The target is 3-oxoacyl-[acyl-carrier-protein] reductase, an enzyme of fatty acid synthesis. The site lies along two of its helices, where a strip of hydrophobic side chains, alanines and glycines is bordered by charged residues, most of them basic.

Target sequence: MSAANRLPPSSGNNQQTGLHRPAQSFDYRKKGKNMSTQDLSGKIALVTGASRGIGAAIADTLAAAGAKVIGTATSESGAAAISERLAQWGGEGRVLNSAEPETVENLIADIEKTFGKLDILVNNAGITRDNLLMRMKEEEWDDIMQVNLKSVFRASKAVLRGMMKQRAGRIINITSVVGVMGNAGQTNYAAAKAGLIGFSKSMAREVGSRGITVNCVAPGFIDTDMTRALPEETRQAFTAQTALGRFGDAQDIADAVLFLASDQAKYITGQTLHVNGGMLMP

The starting design is a minibinder of 63 residues: SDADDAEDDAANAIHDKRSDAYLSGLLEGLPEEIKKLLLEFGREIIKVIYDYDREERRAARRR

A model of the two together, with the target as the first chain:
């Protein structure tokens, strides 16, 4: 039985106890389609690492909300696949090789030249190439986080002048999906995550007066090609660590990113939104 | 002018000091290498803001 979808009748101010009774009753429900407060029409967004998993879900979700989305991959074939997927929303794929100096700066400059602005930067690329973190020693982890912090810094710096000119902007930083504390007591891992959060807090404080917000989304265990390849016993051990008793979906992260990119989040900056099924409660 | 440049340089120095002090509080507990990177990143961000503000002040004076 589904009675929850009926709207109450529209009546003028019949429950009003004060003296306010409009001379003309406007029924705003008749104005037409309800505009979503998470509508990104007219926004230009860059999503790094958008070929699969969380990045792909973010790119598609922002595009479906009305943004023109540029998604990046490390290869020409990845960029072409992104272009094919985003074409229905007018978006496109681009190659971004974060190992080369100035590549992100050049990409951002080209976006601003081509589309006139850049409103939303989602830093999702970074640590991961497939399987890299699964083989990493602690020293290699520290080195990669240093490099990945630098890539987030470079992209954030590159968008800043345009966003200040607009007096508006959204910078959203995705932490590593392996940022789960399955190995409690690994100080280097916690420090690397805190480093990205620390950068985001510092930048948020410096740019907030310009109408720019800087936030993080911290995923828990997300059902991706990588985690689907794990043994079922391992997957069950991970879900047992969550209060919700299940893996999250890439869409759960994308929904959080959409919210933070929207006007509804205009008073949220310097924050980390933990989307982890209750696995970690910071 | 030289006076405008001196004012701009003084404002830049103030921004650098403020950024370092704030970041030091946020960075407590991080490995030293990460602290150094974040302090450097913070100074670079502040410089972009300072340069932009200086350009806006100079443009406003020409009007």
């Amino acid at each position: 039985m589904s009675a929850a979808n009926r709207l109450p009748p529209s009546s003028g101010n019949n429950q009003q106890t004060g003296l306010h009774r409009p001379a003309q009753s406007f029924d705003y429900r008749k104005k037409g389609k309800n505009m979503s407060t998470q509508d990104l029409s007219g926004k230009i967004a860059l999503v790094t690492g958008a070929s699969r998993g969380i990045g792909a879900a973010i790119a598609d979700t922002l595009a479906a909300a009305g943004a023109k989305v540029i998604g990046t991959a490390t290869s020409e074939s990845g960029a072409a696949a992104i272009s094919e997927r985003l074409a229905q929303w007018g978006g496109e794929g681009r190659v971004l090789n974060s190992a080369e100096p100035e590549t992100v700066e050049n990409l951002i400059a080209d976006i601003e030249k081509t589309f006139g602005k850049l409103d939303i930067l989602v830093n999702n690329a970074g640590i991961t190439r497939d399987n890299l973190l699964m083989r990493m020693k602690e020293e290699e982890w520290d080195d990669i986080m240093q490099v990945n912090l630098k890539s987030v810094f470079r992209a954030s710096k590159a968008v800043l002048r345009g966003m200040m000119k607009q007096r508006a902007g959204r910078i959203i930083n995705i932490t590593s999906v392996v940022g789960v504390m399955g190995n409690a007591g690994q100080t280097n891992y916690a420090a690397a995550k805190a480093g990205l959060i620390g950068f985001s807090k510092s930048m948020a404080r410096e740019v907030g007066s310009r109408g720019i917000t800087v936030n993080c989304v911290a995923p828990g265990f997300i059902d991706t090609d990588m985690t689907r390849a794990l043994p079922e016993e391992t997957r069950q051990a991970f879900t047992a660590q969550t209060a919700l008793g299940r893996f999250g979906d890439a869409q759960d992260i994308a929904d959080a990113v959409l919210f933070l990119a929207s006007d509804q989040a205009k008073y949220i900056t310097g924050q980390t939104l933990h989307v982890n099924g209750g696995m970690l409660m910071p | 002018s030289d006076a405008d440049d001196a004012e701009d340089d003084a404002a830049n120095a103030i921004h650098d000091k403020r950024s370092d002090a704030y970041l030091s509080g946020l960075l407590e507990g991080l490995p030293e290498e990460i602290k150094k990177l974040l302090l450097e990143f913070g100074r670079e961000i502040i410089k972009v803001i300072y340069d932009y503000d200086r350009e806006e002040r100079r443009a406003a004076r020409r009007r």

All structures and binding effects here are computed, not measured.

The binder's second helix makes most of the interface, lying across target Phe153, Leu160, Met164, Phe199 and Met203, with salt bridges to Lys157, Arg161 and Arg210. Its first helix meets target Lys201 and Arg205, and the connecting loop covers target Ala191 and Ala194. Each mutant is made from the working design, the best so far, and compared with it.

The first mutant combines P31Y, F41V and Y52L, and is predicted to weaken binding greatly. In the starting design, loop residue Pro31 rests on target Ala191, Phe41 spans target Leu149, Lys150, Phe153 and Phe199, and Tyr52 lies against target Met164. The mutant cannot be placed reliably, so its new contacts are unknown and no single edit can be blamed.

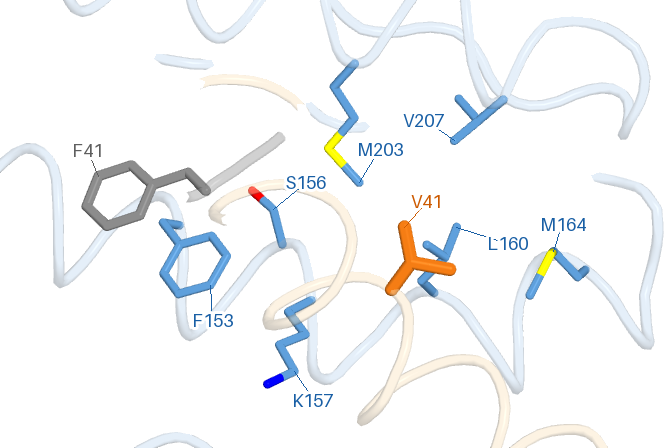
F41V laid onto the starting pose near target Phe153, Lys157 and Met203, with the old side chain gray, the new one orange and target residues blue. Dashes in these pictures mark polar contacts in a single prediction; the discussion ignores those that don't recur across predictions.

With Y52F alone, computed binding is essentially unchanged. The ring stays on target Met164 and also reaches Lys165, while binder Tyr22 gains a hydrogen bond to target Arg205. The hydroxyl at position 52 seems dispensable, but the edit is not kept.

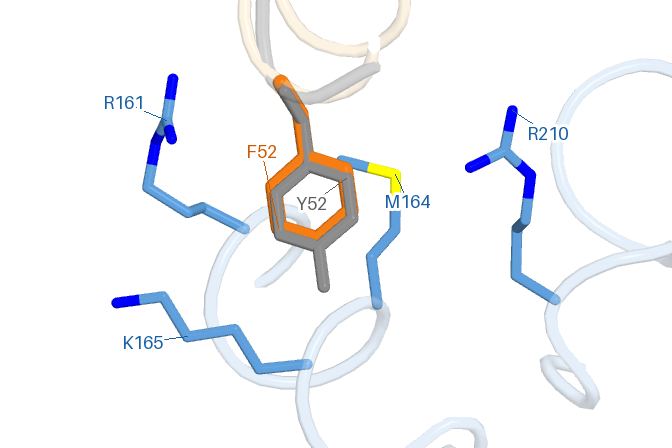
Y52F beside target Arg161, Met164, Lys165 and Arg210.

F41L, E44Y and I49L together send computed binding sharply down. All lie in the second helix, where Phe41 and Glu44 share target Phe153, Glu44 pairs with target Lys157, and Ile49 touches target Met164 and Glu206. Tyrosine cannot keep that salt bridge, which may contribute, but there is no trustworthy model of the complex to check.

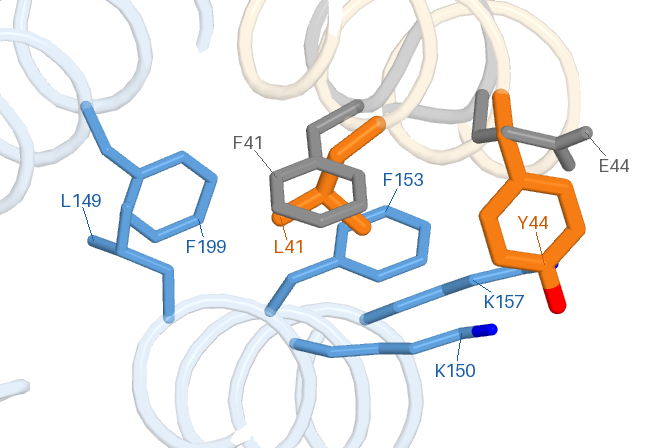
F41L and E44Y laid onto the starting pose, with target Leu149, Lys150, Phe153, Lys157 and Phe199.

D51P is predicted to weaken binding severely. Asp51 only grazes target Arg161, yet with proline there the binder has no well-defined placement. Proline lacks the amide hydrogen needed for helical hydrogen bonding, so the likely cause is distortion of the second helix.

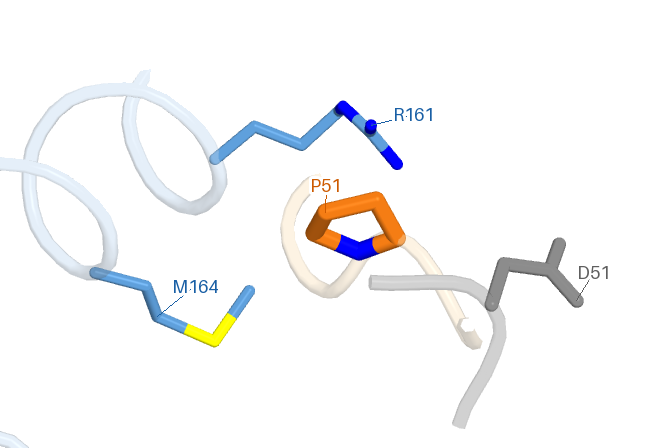
D51P laid onto the starting pose near target Arg161 and Met164.

The next mutant carries F41G, G42F and Y52F, and computed binding goes up by a wide margin. Gly41 gives up the old ring's contacts, apart from a faint one with target Phe153. Position 42, which had no consistent partner as glycine, now sets a ring against target Phe199, Ser202, Met203 and Glu206. In effect, the phenylalanine moves about 100 degrees around the binder helix, toward the other helix of the site. Phe52 keeps target Met164 and adds Arg161 and Lys165.

The binder's first helix gains too: His15, Tyr22 and Leu26 pick up target Glu206, Ser202 and Gly198, respectively, although binder Glu44, Ile45 and Ile49 lose some packing. Since Y52F alone was neutral, the relocated ring is the likelier source of the gain, but neither half of that swap is tested separately. All three edits enter the working design.

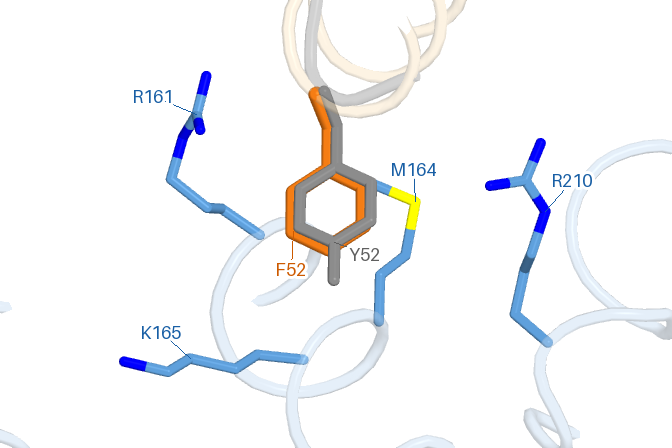
Y52F among target Arg161, Met164, Lys165 and Arg210.

On this background, E55Y is predicted to weaken binding greatly. Glu55, late in the second helix, forms a salt bridge with target Arg161, whereas the tyrosine mutant has no dependable bound structure. A neutral ring probably cannot stand in for a carboxylate at this basic edge.

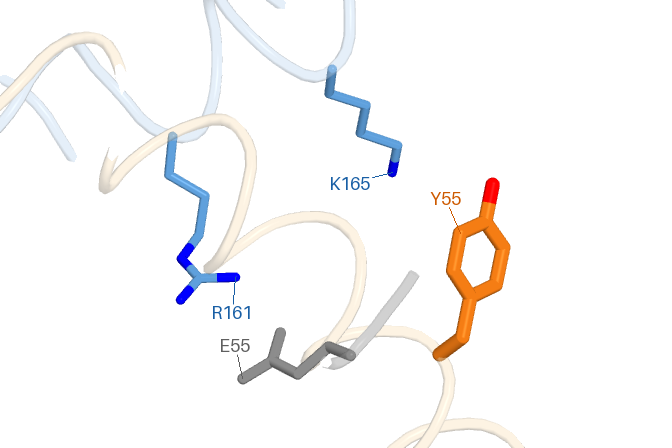
E55Y laid onto the working design's pose beside target Arg161 and Lys165.

Computed binding goes far down with E33K, L37Q and D53G. Along the second helix, Glu33 skims target Gln146, Leu37 lies against target Gln146, Lys150 and Phe153, and Asp53 pairs with target Arg210. The edits reverse a charge, make a packing residue polar and remove a salt bridge partner. With the mutant's position uncertain, these effects cannot be separated.

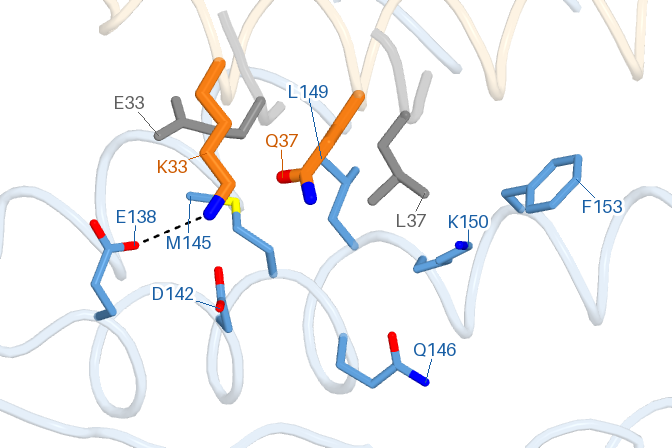
L37Q and E33K near target Asp142, Gln146, Leu149, Lys150 and Phe153.

Combining L26F, V48I and D51Q is predicted to weaken binding drastically. Leu26 in the first helix fits against target Gly198 and Lys201, while in the second Val48 meets target Lys157 and Asp51 brushes target Arg161. Extra bulk at 26 or 48 might crowd a close fit, though no reliable arrangement emerges to confirm it.

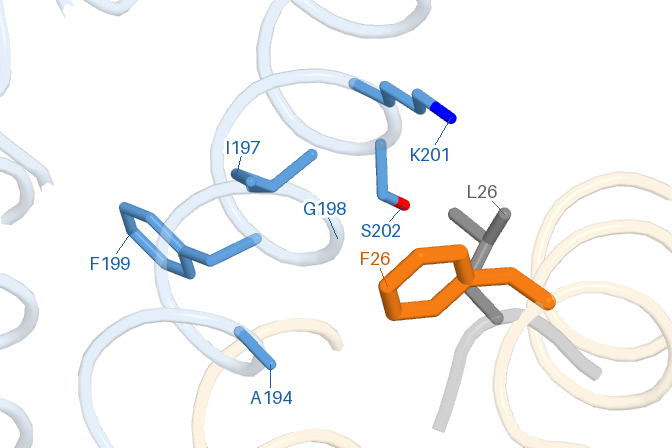
L26F facing target Ala194, Ile197, Gly198 and Lys201.

With S19E, P31Q and L38V, computed binding drops steeply. Ser19 in the first helix is just within reach of target Glu206, Pro31 caps target Ala191, and Leu38 in the second helix covers target Gly195 and Phe199. The new contacts cannot be read with confidence. Charge repulsion at 19, a looser loop and altered packing at 38 are all candidates on this evidence.

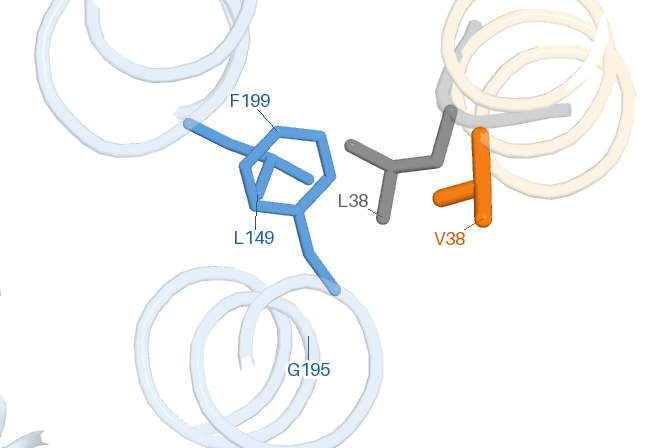
L38V near target Leu149, Gly195 and Phe199.

The single edit Y22W is predicted to weaken binding considerably. Tryptophan touches the same target residues as tyrosine, Lys201, Ser202 and Arg205, so the differences lie elsewhere. Binder His15, Leu27 and Phe42 lose their packing against target Glu206, Gly195 and Met203, respectively, while binder Ser19 gains a hydrogen bond to that glutamate. The larger ring appears to shift how the first helix sits.

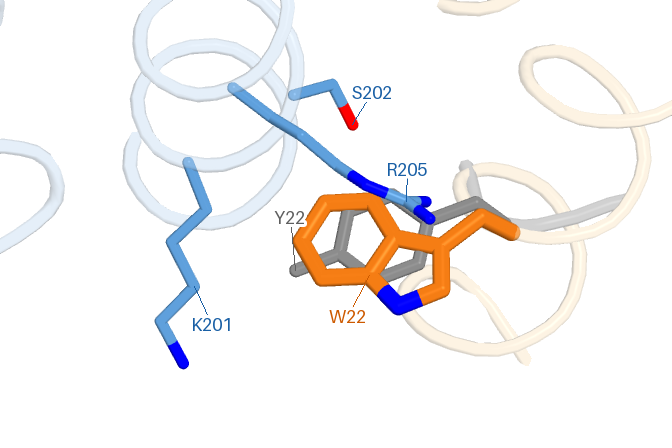
Y22W against target Lys201, Ser202 and Arg205.

Y22F, G41N and I46Y in one mutant take computed binding a long way down. They remove the hydroxyl from the ring beside target Arg205, add a polar group near target Phe153, and enlarge the residue lying on target Glu206. The modelled complex is too uncertain to show which matters.

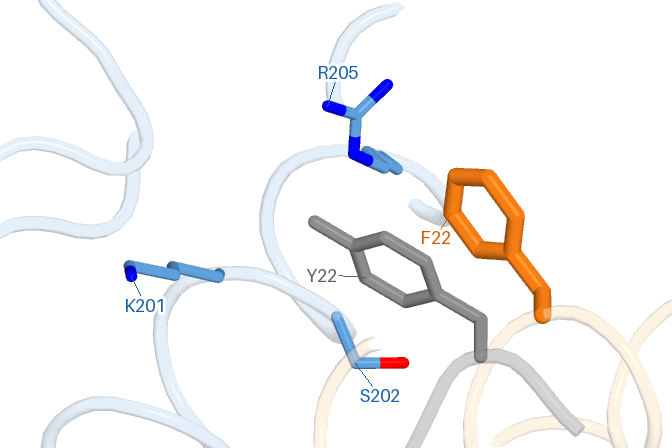
Y22F with target Lys201, Ser202 and Arg205.

L38V on its own is predicted to strengthen binding. Valine keeps leucine's contacts with target Gly195 and Phe199 and adds Phe153. Binder Ile45 gains target Ser156 and binder Ile49 regains target Glu206, while the binder's Leu27, Leu37 and Phe42 give up some packing. A shorter side chain over a glycine may let the helix settle more comfortably. The earlier loss with this edit therefore seems to depend on S19E, P31Q or their combination with it. Val38 joins the working design.

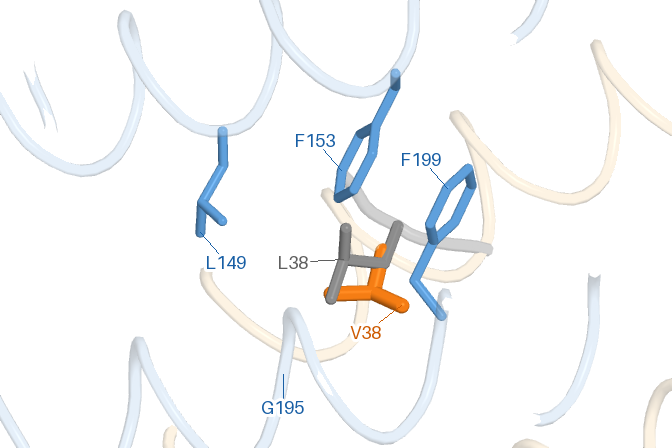
L38V among target Leu149, Phe153, Gly195 and Phe199.

E33K alone leaves computed binding about where it was. Either side chain makes only glancing contact with target Gln146, and binder Leu30 slips off target Ala191 at no evident cost. This tolerance points toward L37Q or D53G in the earlier mutant containing E33K, although the background differs at position 38. The working design keeps Glu33.

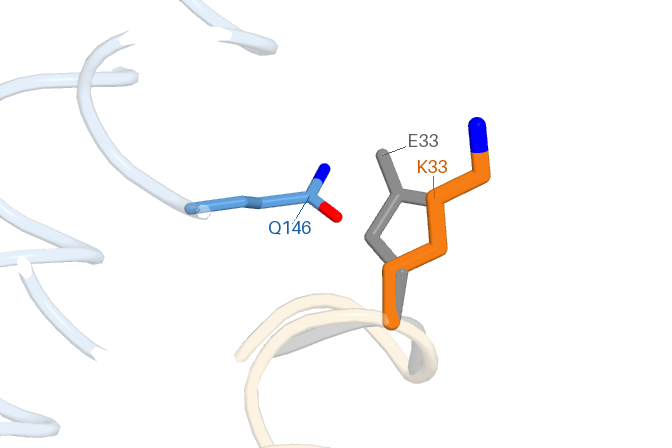
E33K beside target Gln146.

For Y22W, I34L and L37F together, computed binding goes down heavily. Trp22 adds target Ser202 to Lys201 and Arg205, and Phe37 adds target Phe153 to Gln146, Leu149 and Lys150. Leu34 settles on target Ala191, which Ile34 only skirted, and binder Pro31 loses its contact there. These contacts hardly explain the loss. Y22W was already costly alone and may be responsible, leaving the other edits unresolved.

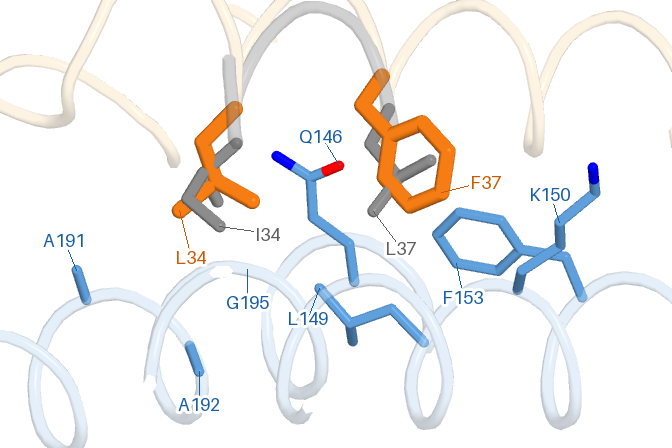
L37F and I34L near target Gln146, Leu149, Lys150, Phe153 and Ala191.

L23Y is predicted to weaken binding greatly. Leu23, in the first helix, lies on target Gly198 and Ser202; tyrosine keeps Ser202 but leaves Gly198 and hydrogen bonds to Glu206. Binder Arg18 gains a salt bridge to that glutamate, and there is some new packing elsewhere. However, binder His15 loses its hold on Glu206, and binder Tyr22 comes off target Lys201. The new interactions apparently do not repay the disturbed fit.

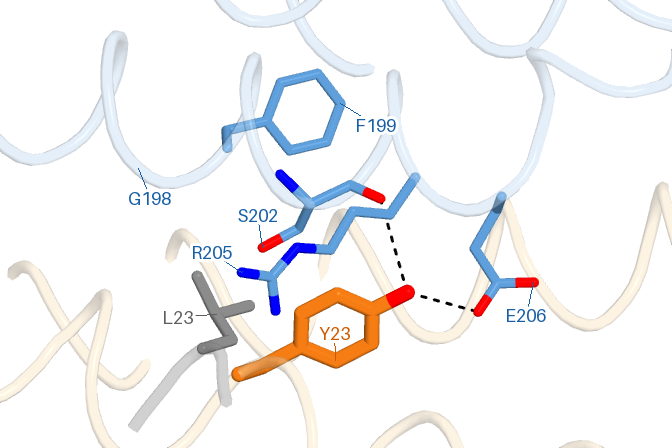
L23Y near target Gly198, Ser202 and Glu206.

The best design overall carries L38V, F41G, G42F and Y52F. Its interface is modelled with confidence, and it is predicted to bind far more strongly than the start.

Final sequence: SDADDAEDDAANAIHDKRSDAYLSGLLEGLPEEIKKLVLEGFREIIKVIYDFDREERRAARRR

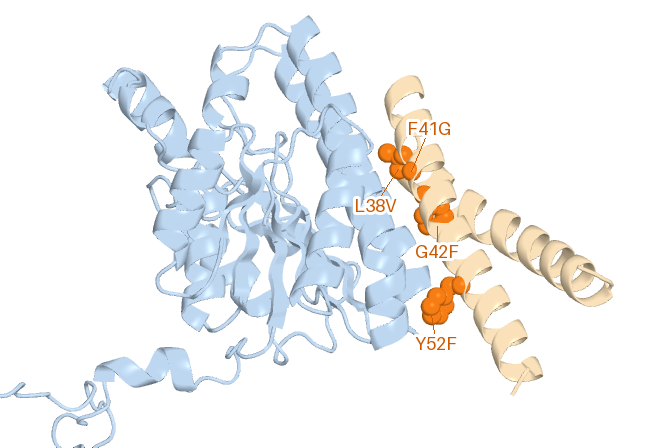
The final complex, with the target pale blue, the binder pale orange and side chains that differ from the start as orange spheres.

The predictions favor a binder whose second helix lays a well-fitted hydrophobic face along the site. That means compact Val38 over target Gly195 and Phe199, and Phe42, paired with Gly41, against target Phe199 and Ser202. Binder Leu37, Ile45, Val48 and Ile49 extend the cover from target Leu149 to Met164, where either phenylalanine or tyrosine serves at position 52. Acidic residues at binder 44, 53 and 55 match target Lys157, Arg210 and Arg161, though only Glu55 is tested alone.

In the first helix, the predictions favor Tyr22 against target Lys201 and Arg205, and leucine at 23 over target Gly198. They argue against larger rings at those two positions, proline within the second helix, and trading the acid at 55 for an aromatic. On this surface, where a side chain's bulk points appears to matter more than how much of it there is.